The binder covers a mixed surface on a bacterial DUF1801 domain-containing protein: a set of strands, the helices beside them, and loops that carry both aromatic and charged side chains. The binder itself is a 66-residue minibinder with three helices. All structures and binding outcomes here come from computation, not measurement.

Target sequence: MGSGSSEQATGAAASRLIDQRLLDLGDWRAETLARMRALILEADSEMTEEWKWATPVWSHHGIVCTGESYKKAVKLTFAKGASVPDPKGLFNSSLEGNTRRAIDIQEGETVDARAFKALVKAAVAINLESKSKPKASRAKSKPTPK

Starting binder: MLTLIEKFRKAQALMTRYIEVYASFDGDPAAAAYLRKMMAALSKLKDEIRSELGDEGFFMVFYPDQ

Predicted starting complex, target first:
């Protein structure tokens, strides 16, 4: 059974932890991740920030994407990326996955802001489509077979 | 050698401790160094788990809600 403490945070607490992570990174990855974070939040006014496993997570009716920092890359993984239209070909990683797609950004690389925000909006639309079907009540009686 | 489940439980405990320490963090350099040590330890565990599961399996375990 779980402890009384959580390994994740949401809302303002998550935003503060993300801010601290950017300060700790202190290099081009911080600048890159900060820019992508801003674009994600611009793309959807209802986007929420979460902190899971020392990683920023952006959610709207489920996970939209995560923002991981590695030694030589910033990786944005879209949880349902395989289902998201990507006409500008932004996804360049995790291409063999059944569900996920990712964008690896290396030092000196930039991502087209308009294309990226469109990608984020499309990912949110997928989440909304999945969550718009509430479980139906199982109150209807079972017909008597003959 | 730790099993996959033991590594995951260590990561959970470490993350819980990190958040607890951070909640009272006021910029003290010793506390900052401790937080960075925990982040480095977590990163190592995550890398080991990713190596065992692959990228797809790693994401499913760490971010299960889609």
């Amino acid at each position: 059974m779980g402890s009384g403490s959580s390994e994740q945070a949401t809302g303002a607490a998550a935003s503060r932890l993300i801010d601290q992570r950017l300060l700790d990174l202190g290099d081009w990855r911080a600048e890159t991740l900060a820019r992508m974070r801003a674009l994600i939040l611009e793309a959807d006014s209802e986007m929420t920030e979460e902190w899971k496993w020392a990683t920023p997570v952006w959610s709207h009716h489920g996970i939209v994407c995560t923002g991981e920092s590695y030694k030589k890359a910033v990786k944005l993984t879209f949880a349902k990326g395989a289902s998201v239209p990507d006409p500008k070909g932004l996804f360049n990683s995790s291409l063999e996955g059944n569900t996920r797609r990712a964008i690896d950004i290396q030092e000196g690389e930039t991502v087209d802001a308009r294309a990226f925000k469109a990608l984020v909006k499309a990912a949110v639309a997928i989440n909304l489509e999945s969550k718009s079907k509430p479980k139906a009540s199982r109150a209807k009686s079972k017909p008597t077979p003959k | 050698m730790l099993t996959l489940i033991e590594k995951f439980r260590k990561a959970q405990a470490l993350m819980t401790r990190y958040i607890e320490v951070y909640a009272s963090f006021d910029g003290d350099p010793a506390a900052a160094a401790y937080l960075r040590k925990m982040m480095a330890a977590l990163s190592k565990l995550k890398d080991e788990i990713r190596s065992e599961l692959g990228d797809e399996g790693f994401f499913m375990v760490f971010y299960p809600d889609q």

Each round makes one mutation in the running best binder and is ranked against it.

## Round 1: S43Q

Binder S43, on helix 2, has no steady contact with the target. What does a longer glutamine do here?

It ranks better, and S43Q enters the running best. Q43 only grazes target R21, A54 and S69, so its extra reach may help, though such light contacts are a thin explanation.

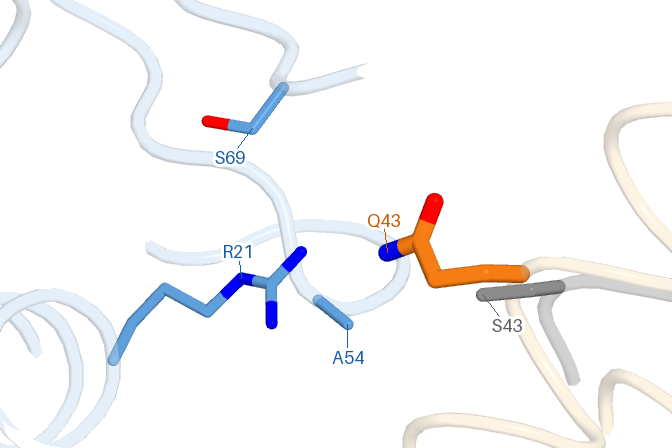
S43Q, with the old side chain in gray, the new one in orange, and target R21, A54 and S69 in blue. Each close-up shows one of several predicted models, with close polar atoms joined by dashes; the text follows the consensus of the predictions, so the two can differ.

## Round 2: E56K

On helix 3, binder E56 forms a salt bridge with target R100 and a hydrogen bond to the backbone of target N98. What if lysine reverses its charge?

The predicted loss is large. No reliable pose emerges, plausibly because lysine replaces an attraction to R100 with repulsion.

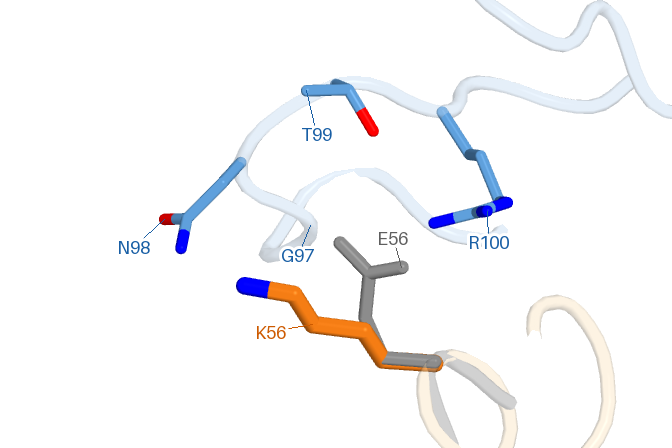
E56K laid onto the earlier design's pose, beside target N98 and R100.

## Round 3: E56W

Can a broad tryptophan ring stand in for E56 against target N98 and R100?

The variant ranks worse. W56 merely brushes R100, and that touch probably cannot repay the lost salt bridge and hydrogen bond.

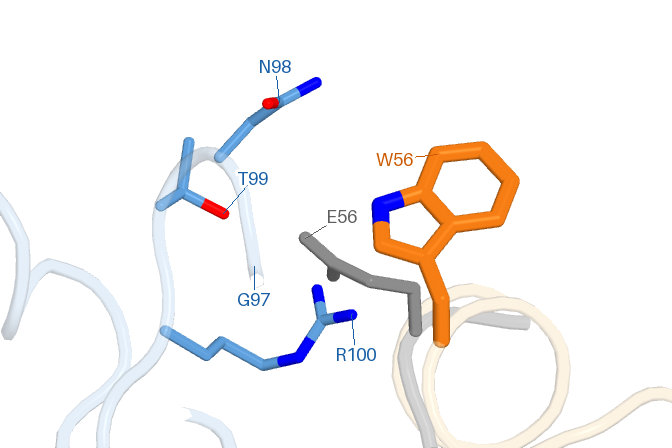
E56W beside target G97, N98, T99 and R100.

## Round 4: E56N

How does asparagine, polar but neutral, fare where E56 pairs with target R100?

It ranks far worse. N56 hydrogen-bonds to R100, while binder I19 loses contact with target E7. All three replacements remove the negative charge, which is likely what matters, although the contacts do not explain why tryptophan costs less.

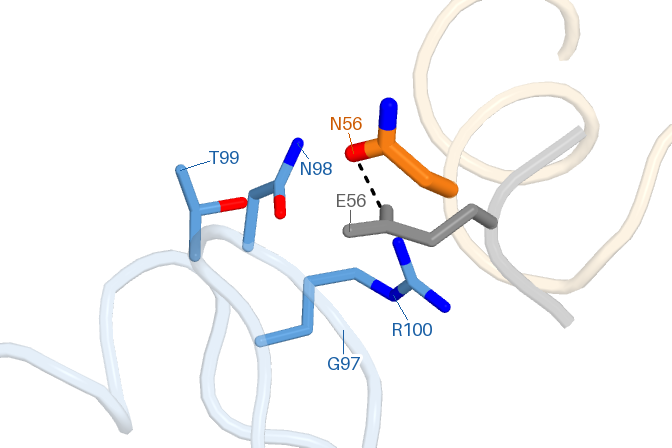
E56N with target residues G97 through R100.

## Round 5: I19H

Binder I19, on helix 1, rests against target E7, Q8 and W51. What happens with histidine?

A large predicted loss follows. H19 hydrogen-bonds to target W51 and the backbone of S6 and E7, but binder M15 loses its W51 contact and binder R50 its hydrogen bond to target Y70. A polar ring may fit this spot less well than a hydrophobic branch, even with new bonds.

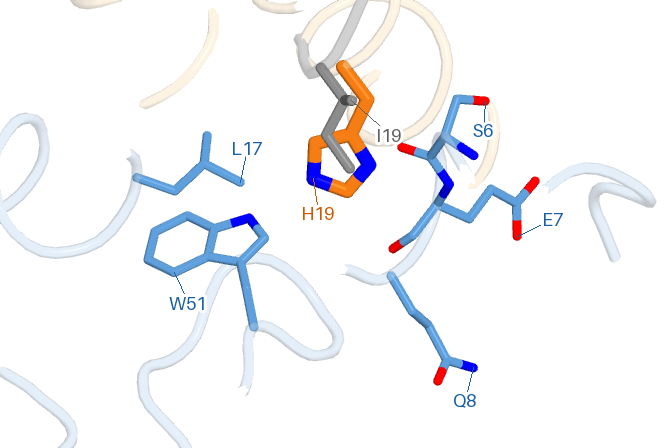
I19H among target S6, E7, Q8, L17 and W51.

## Round 6: A11Y

The small A11 of binder helix 1 touches target W53. How does tyrosine compare?

It ranks far worse. Y11 lies against W53 and hydrogen-bonds to the target backbone at W53 and A54. Despite added contacts elsewhere, binder M15 parts from W53 and binder L42 from A54, suggesting that the ring crowds its neighbors.

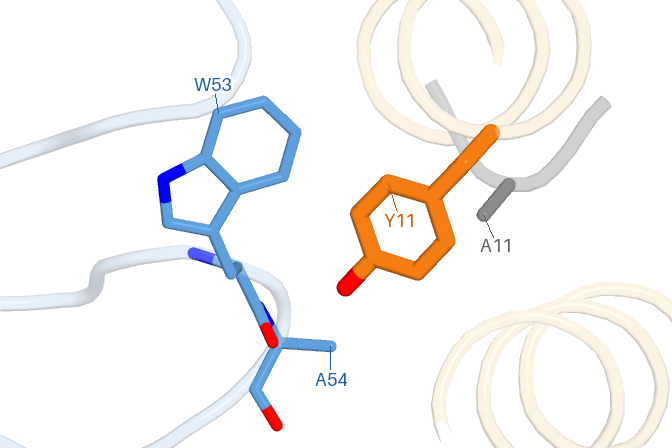
A11Y next to target W53 and A54.

## Round 7: I19K

Binder I19 touches the acidic E7 of the target, along with Q8 and W51. What does lysine do there?

It brings a large predicted loss, and the binder cannot be placed with confidence. Together with histidine, this suggests that the position needs nonpolar packing more than a polar partner for E7.

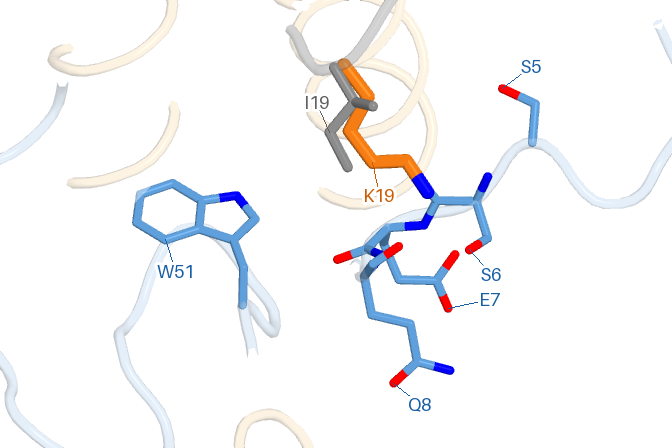
I19K laid onto the earlier design's pose, near target E7, Q8 and W51.

## Round 8: Y22F

On helix 1, binder Y22 leans on target L17 and Q20 and hydrogen-bonds to the backbone of R16. What if phenylalanine removes its hydroxyl?

The result is a predicted gain, and Y22F joins S43Q in the running best. F22 sits against all three residues. The ring probably does the useful work, while the hydroxyl's bond may not repay the cost of leaving water.

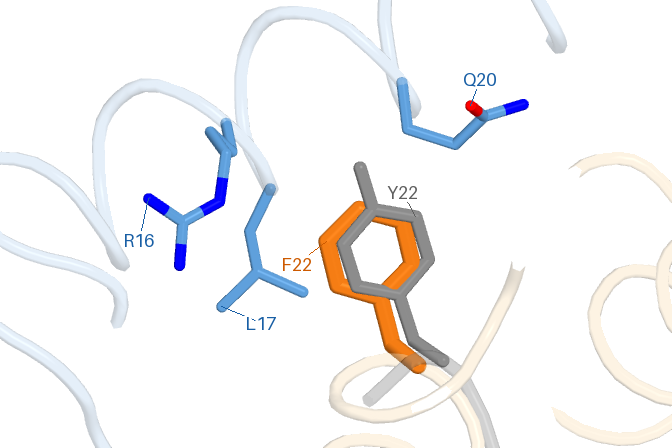
Y22F beside target R16, L17 and Q20.

## Round 9: F62I

Binder F62, on helix 3, meets target W53 through both packing and a backbone hydrogen bond. Can isoleucine fill that role?

The design ranks worse. I62 keeps both interactions, but the pose shifts: binder Q12 rearranges its contacts, and binder M15 loses target E7 and W53. The aromatic ring may help seat the whole binder around W53.

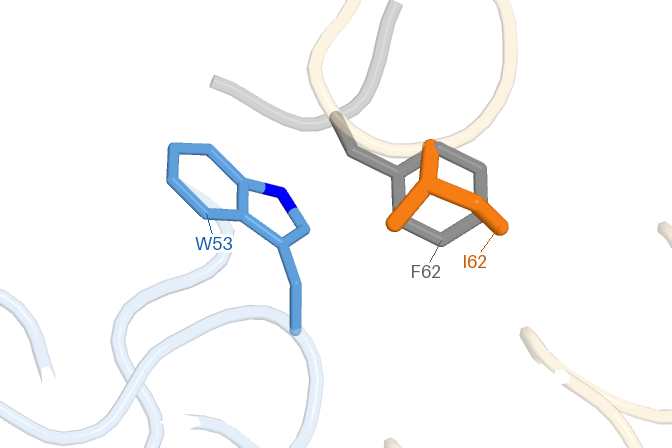
F62I next to target W53.

## Round 10: F25W

In a binder loop, F25 only skims target Q20. Does the larger tryptophan make a difference?

The ranking hardly moves, so F25 stays. W25 settles against Q20 and binder R50 against target Y70, but these additions apparently count for little.

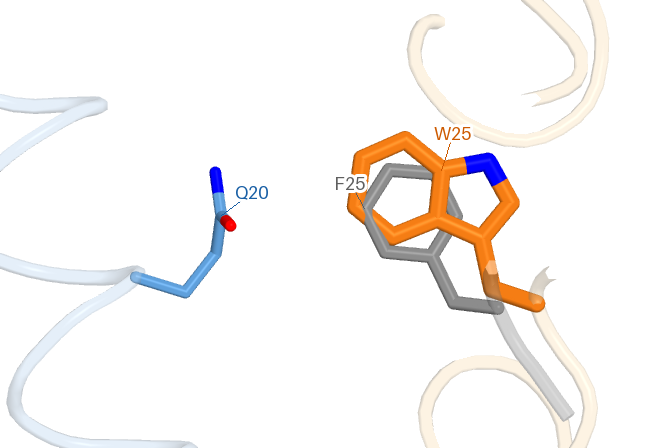
F25W beside target Q20.

## Round 11: M15Y

Binder M15, on helix 1, nestles among target E7, W51, W53 and A54. What does tyrosine do in this aromatic neighborhood?

The variant ranks far worse and yields no dependable pose. A flexible methionine can probably follow contours that a wide, rigid ring cannot.

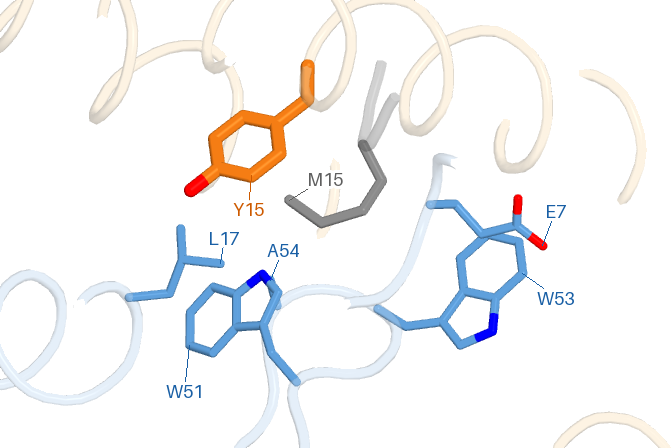
M15Y laid onto the earlier design's pose, among target E7, W51, W53 and A54.

## Round 12: L42I

On helix 2, binder L42 contacts target A54. What comes of moving its branch point, as isoleucine does?

It gives a predicted gain, and the running best adds L42I. I42 itself scarcely reaches A54, but binder Q43 now packs against target R21, and binder K46 forms a salt bridge with target E68. Binder R50 trades its polar bonds for packing on target Y70, and binder M15 loses target W51. The benefit may lie in this resettling.

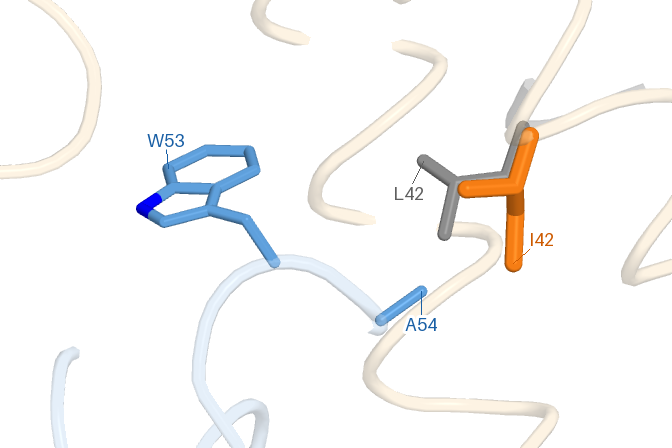
L42I near target W53 and A54.

## Round 13: F25L

Binder F25 now lightly touches target R16 and Q20. How does the smaller leucine fare?

It ranks worse. L25 has no lasting target contact, and the contacts gained in round 12 give way to others. The ring may help position the binder despite touching so little.

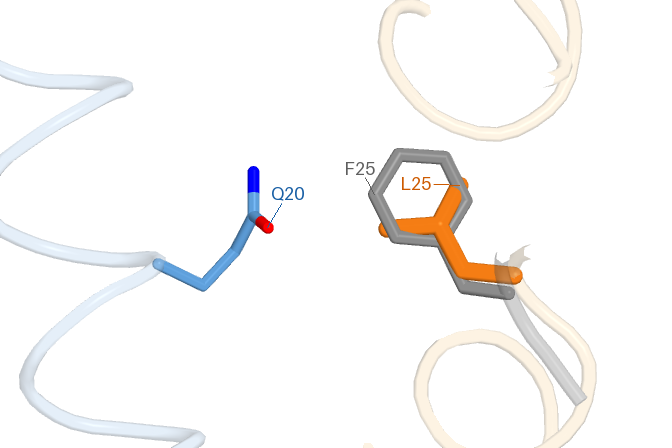
F25L with target Q20.

## Round 14: F58Y

Binder F58, on helix 3, just reaches target E68 and Y70. What does adding a hydroxyl do?

The design ranks about the same, and F58 is kept. Y58 contacts E68 and hydrogen-bonds to it, perhaps only replacing bonds that both would make with water.

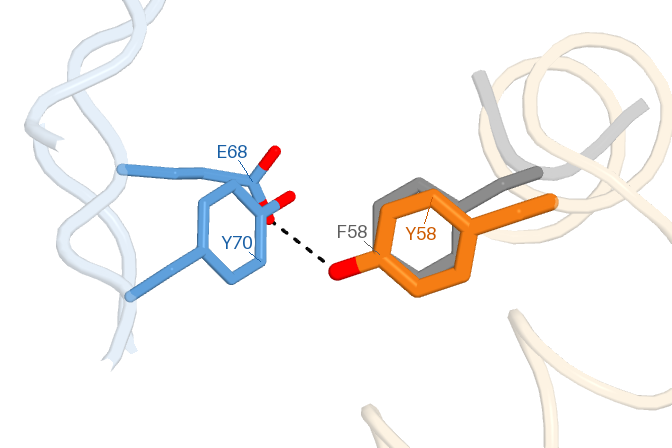
F58Y beside target E68 and Y70.

## Round 15: Y63F

Binder Y63, in the loop after helix 3, lies on target K52, V57, I63 and T66 and hydrogen-bonds to T55 and E68. Does its hydroxyl matter?

The prediction is essentially unchanged, so Y63 stays. F63 keeps similar packing, and binder R50 regains its bonds to target E68 and Y70, possibly offsetting those lost.

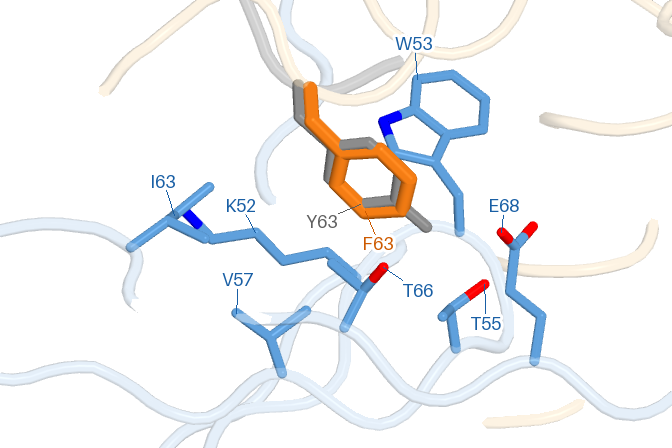
Y63F among target K52, T55, V57, I63, T66 and E68.

## Round 16: F59D

On helix 3, binder F59 covers target T66, T77, A79 and R100. What if it becomes a small, charged aspartate?

The variant ranks about level and is not carried forward. D59 touches R100 but sits near the like charge of target E68, and binder E56 loses its salt bridge while binder R50 regains one. These contacts do not explain the tolerance.

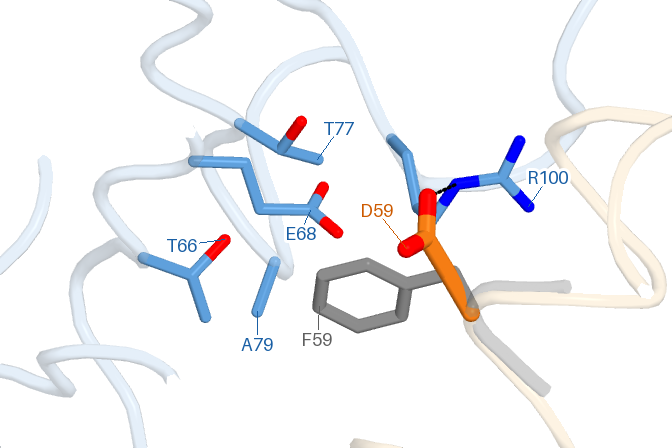
F59D among target T66, E68, T77, A79 and R100.

## Round 17: Y63E

What if glutamate replaces the binder's Y63 ring, which spans target K52, V57, I63 and T66?

There is no clear predicted gain or loss, and the running best stands. E63 touches target W53 and forms a salt bridge and a backbone hydrogen bond with target R100. These may balance the lost packing and the nearby negative charge of target E68.

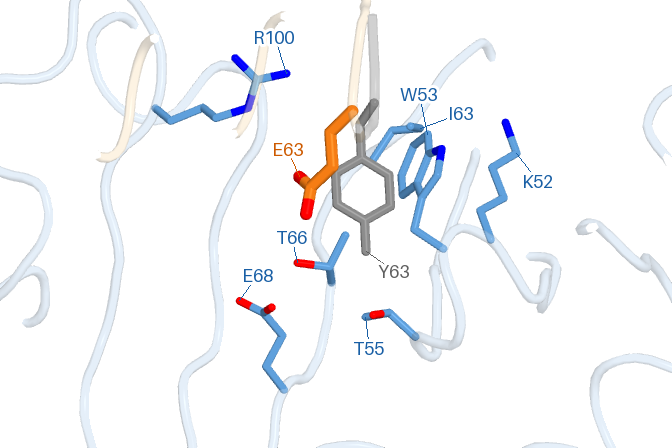
Y63E with target K52, W53, T66, E68 and R100.

## What this target wants

The best design overall is Y22F/L42I/S43Q, which ranks far better than the start and has a confidently predicted interface.

Final binder: MLTLIEKFRKAQALMTRYIEVFASFDGDPAAAAYLRKMMAAIQKLKDEIRSELGDEGFFMVFYPDQ

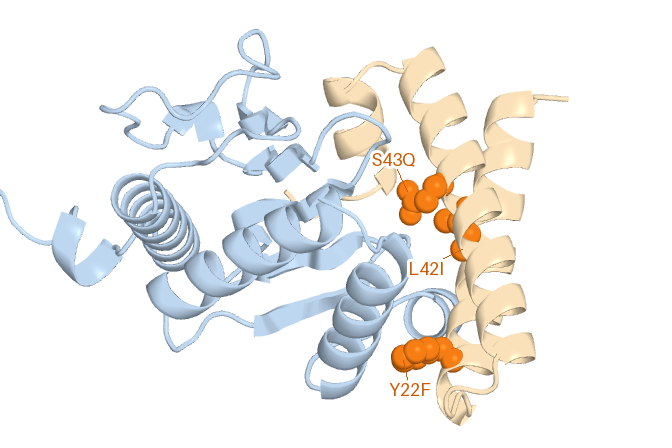
The final complex, with the target in pale blue, the binder in pale orange, and side chains that differ from the start as orange spheres.

The predictions favor snug, nonpolar packing around target W51, W53 and A54: a flexible methionine at binder position 15, isoleucine at 19, an aromatic ring at 62 and a small residue at 11. Near target R16, L17 and Q20, they favor phenylalanine at binder position 22 and an aromatic side chain at 25. Helix 2 does best with isoleucine at 42 and glutamine at 43, and helix 3 with glutamate at 56, facing target R100.

Binder positions 58, 59 and 63 tolerate the substitutions tried, even where they touch a broad patch of the target. The changes predicted to cost most are bulky rings at 11 or 15, polar or charged side chains at 19, and loss of the acid at 56. An extra hydrogen bond is not favored when it comes at the expense of the packing around the target's tryptophans.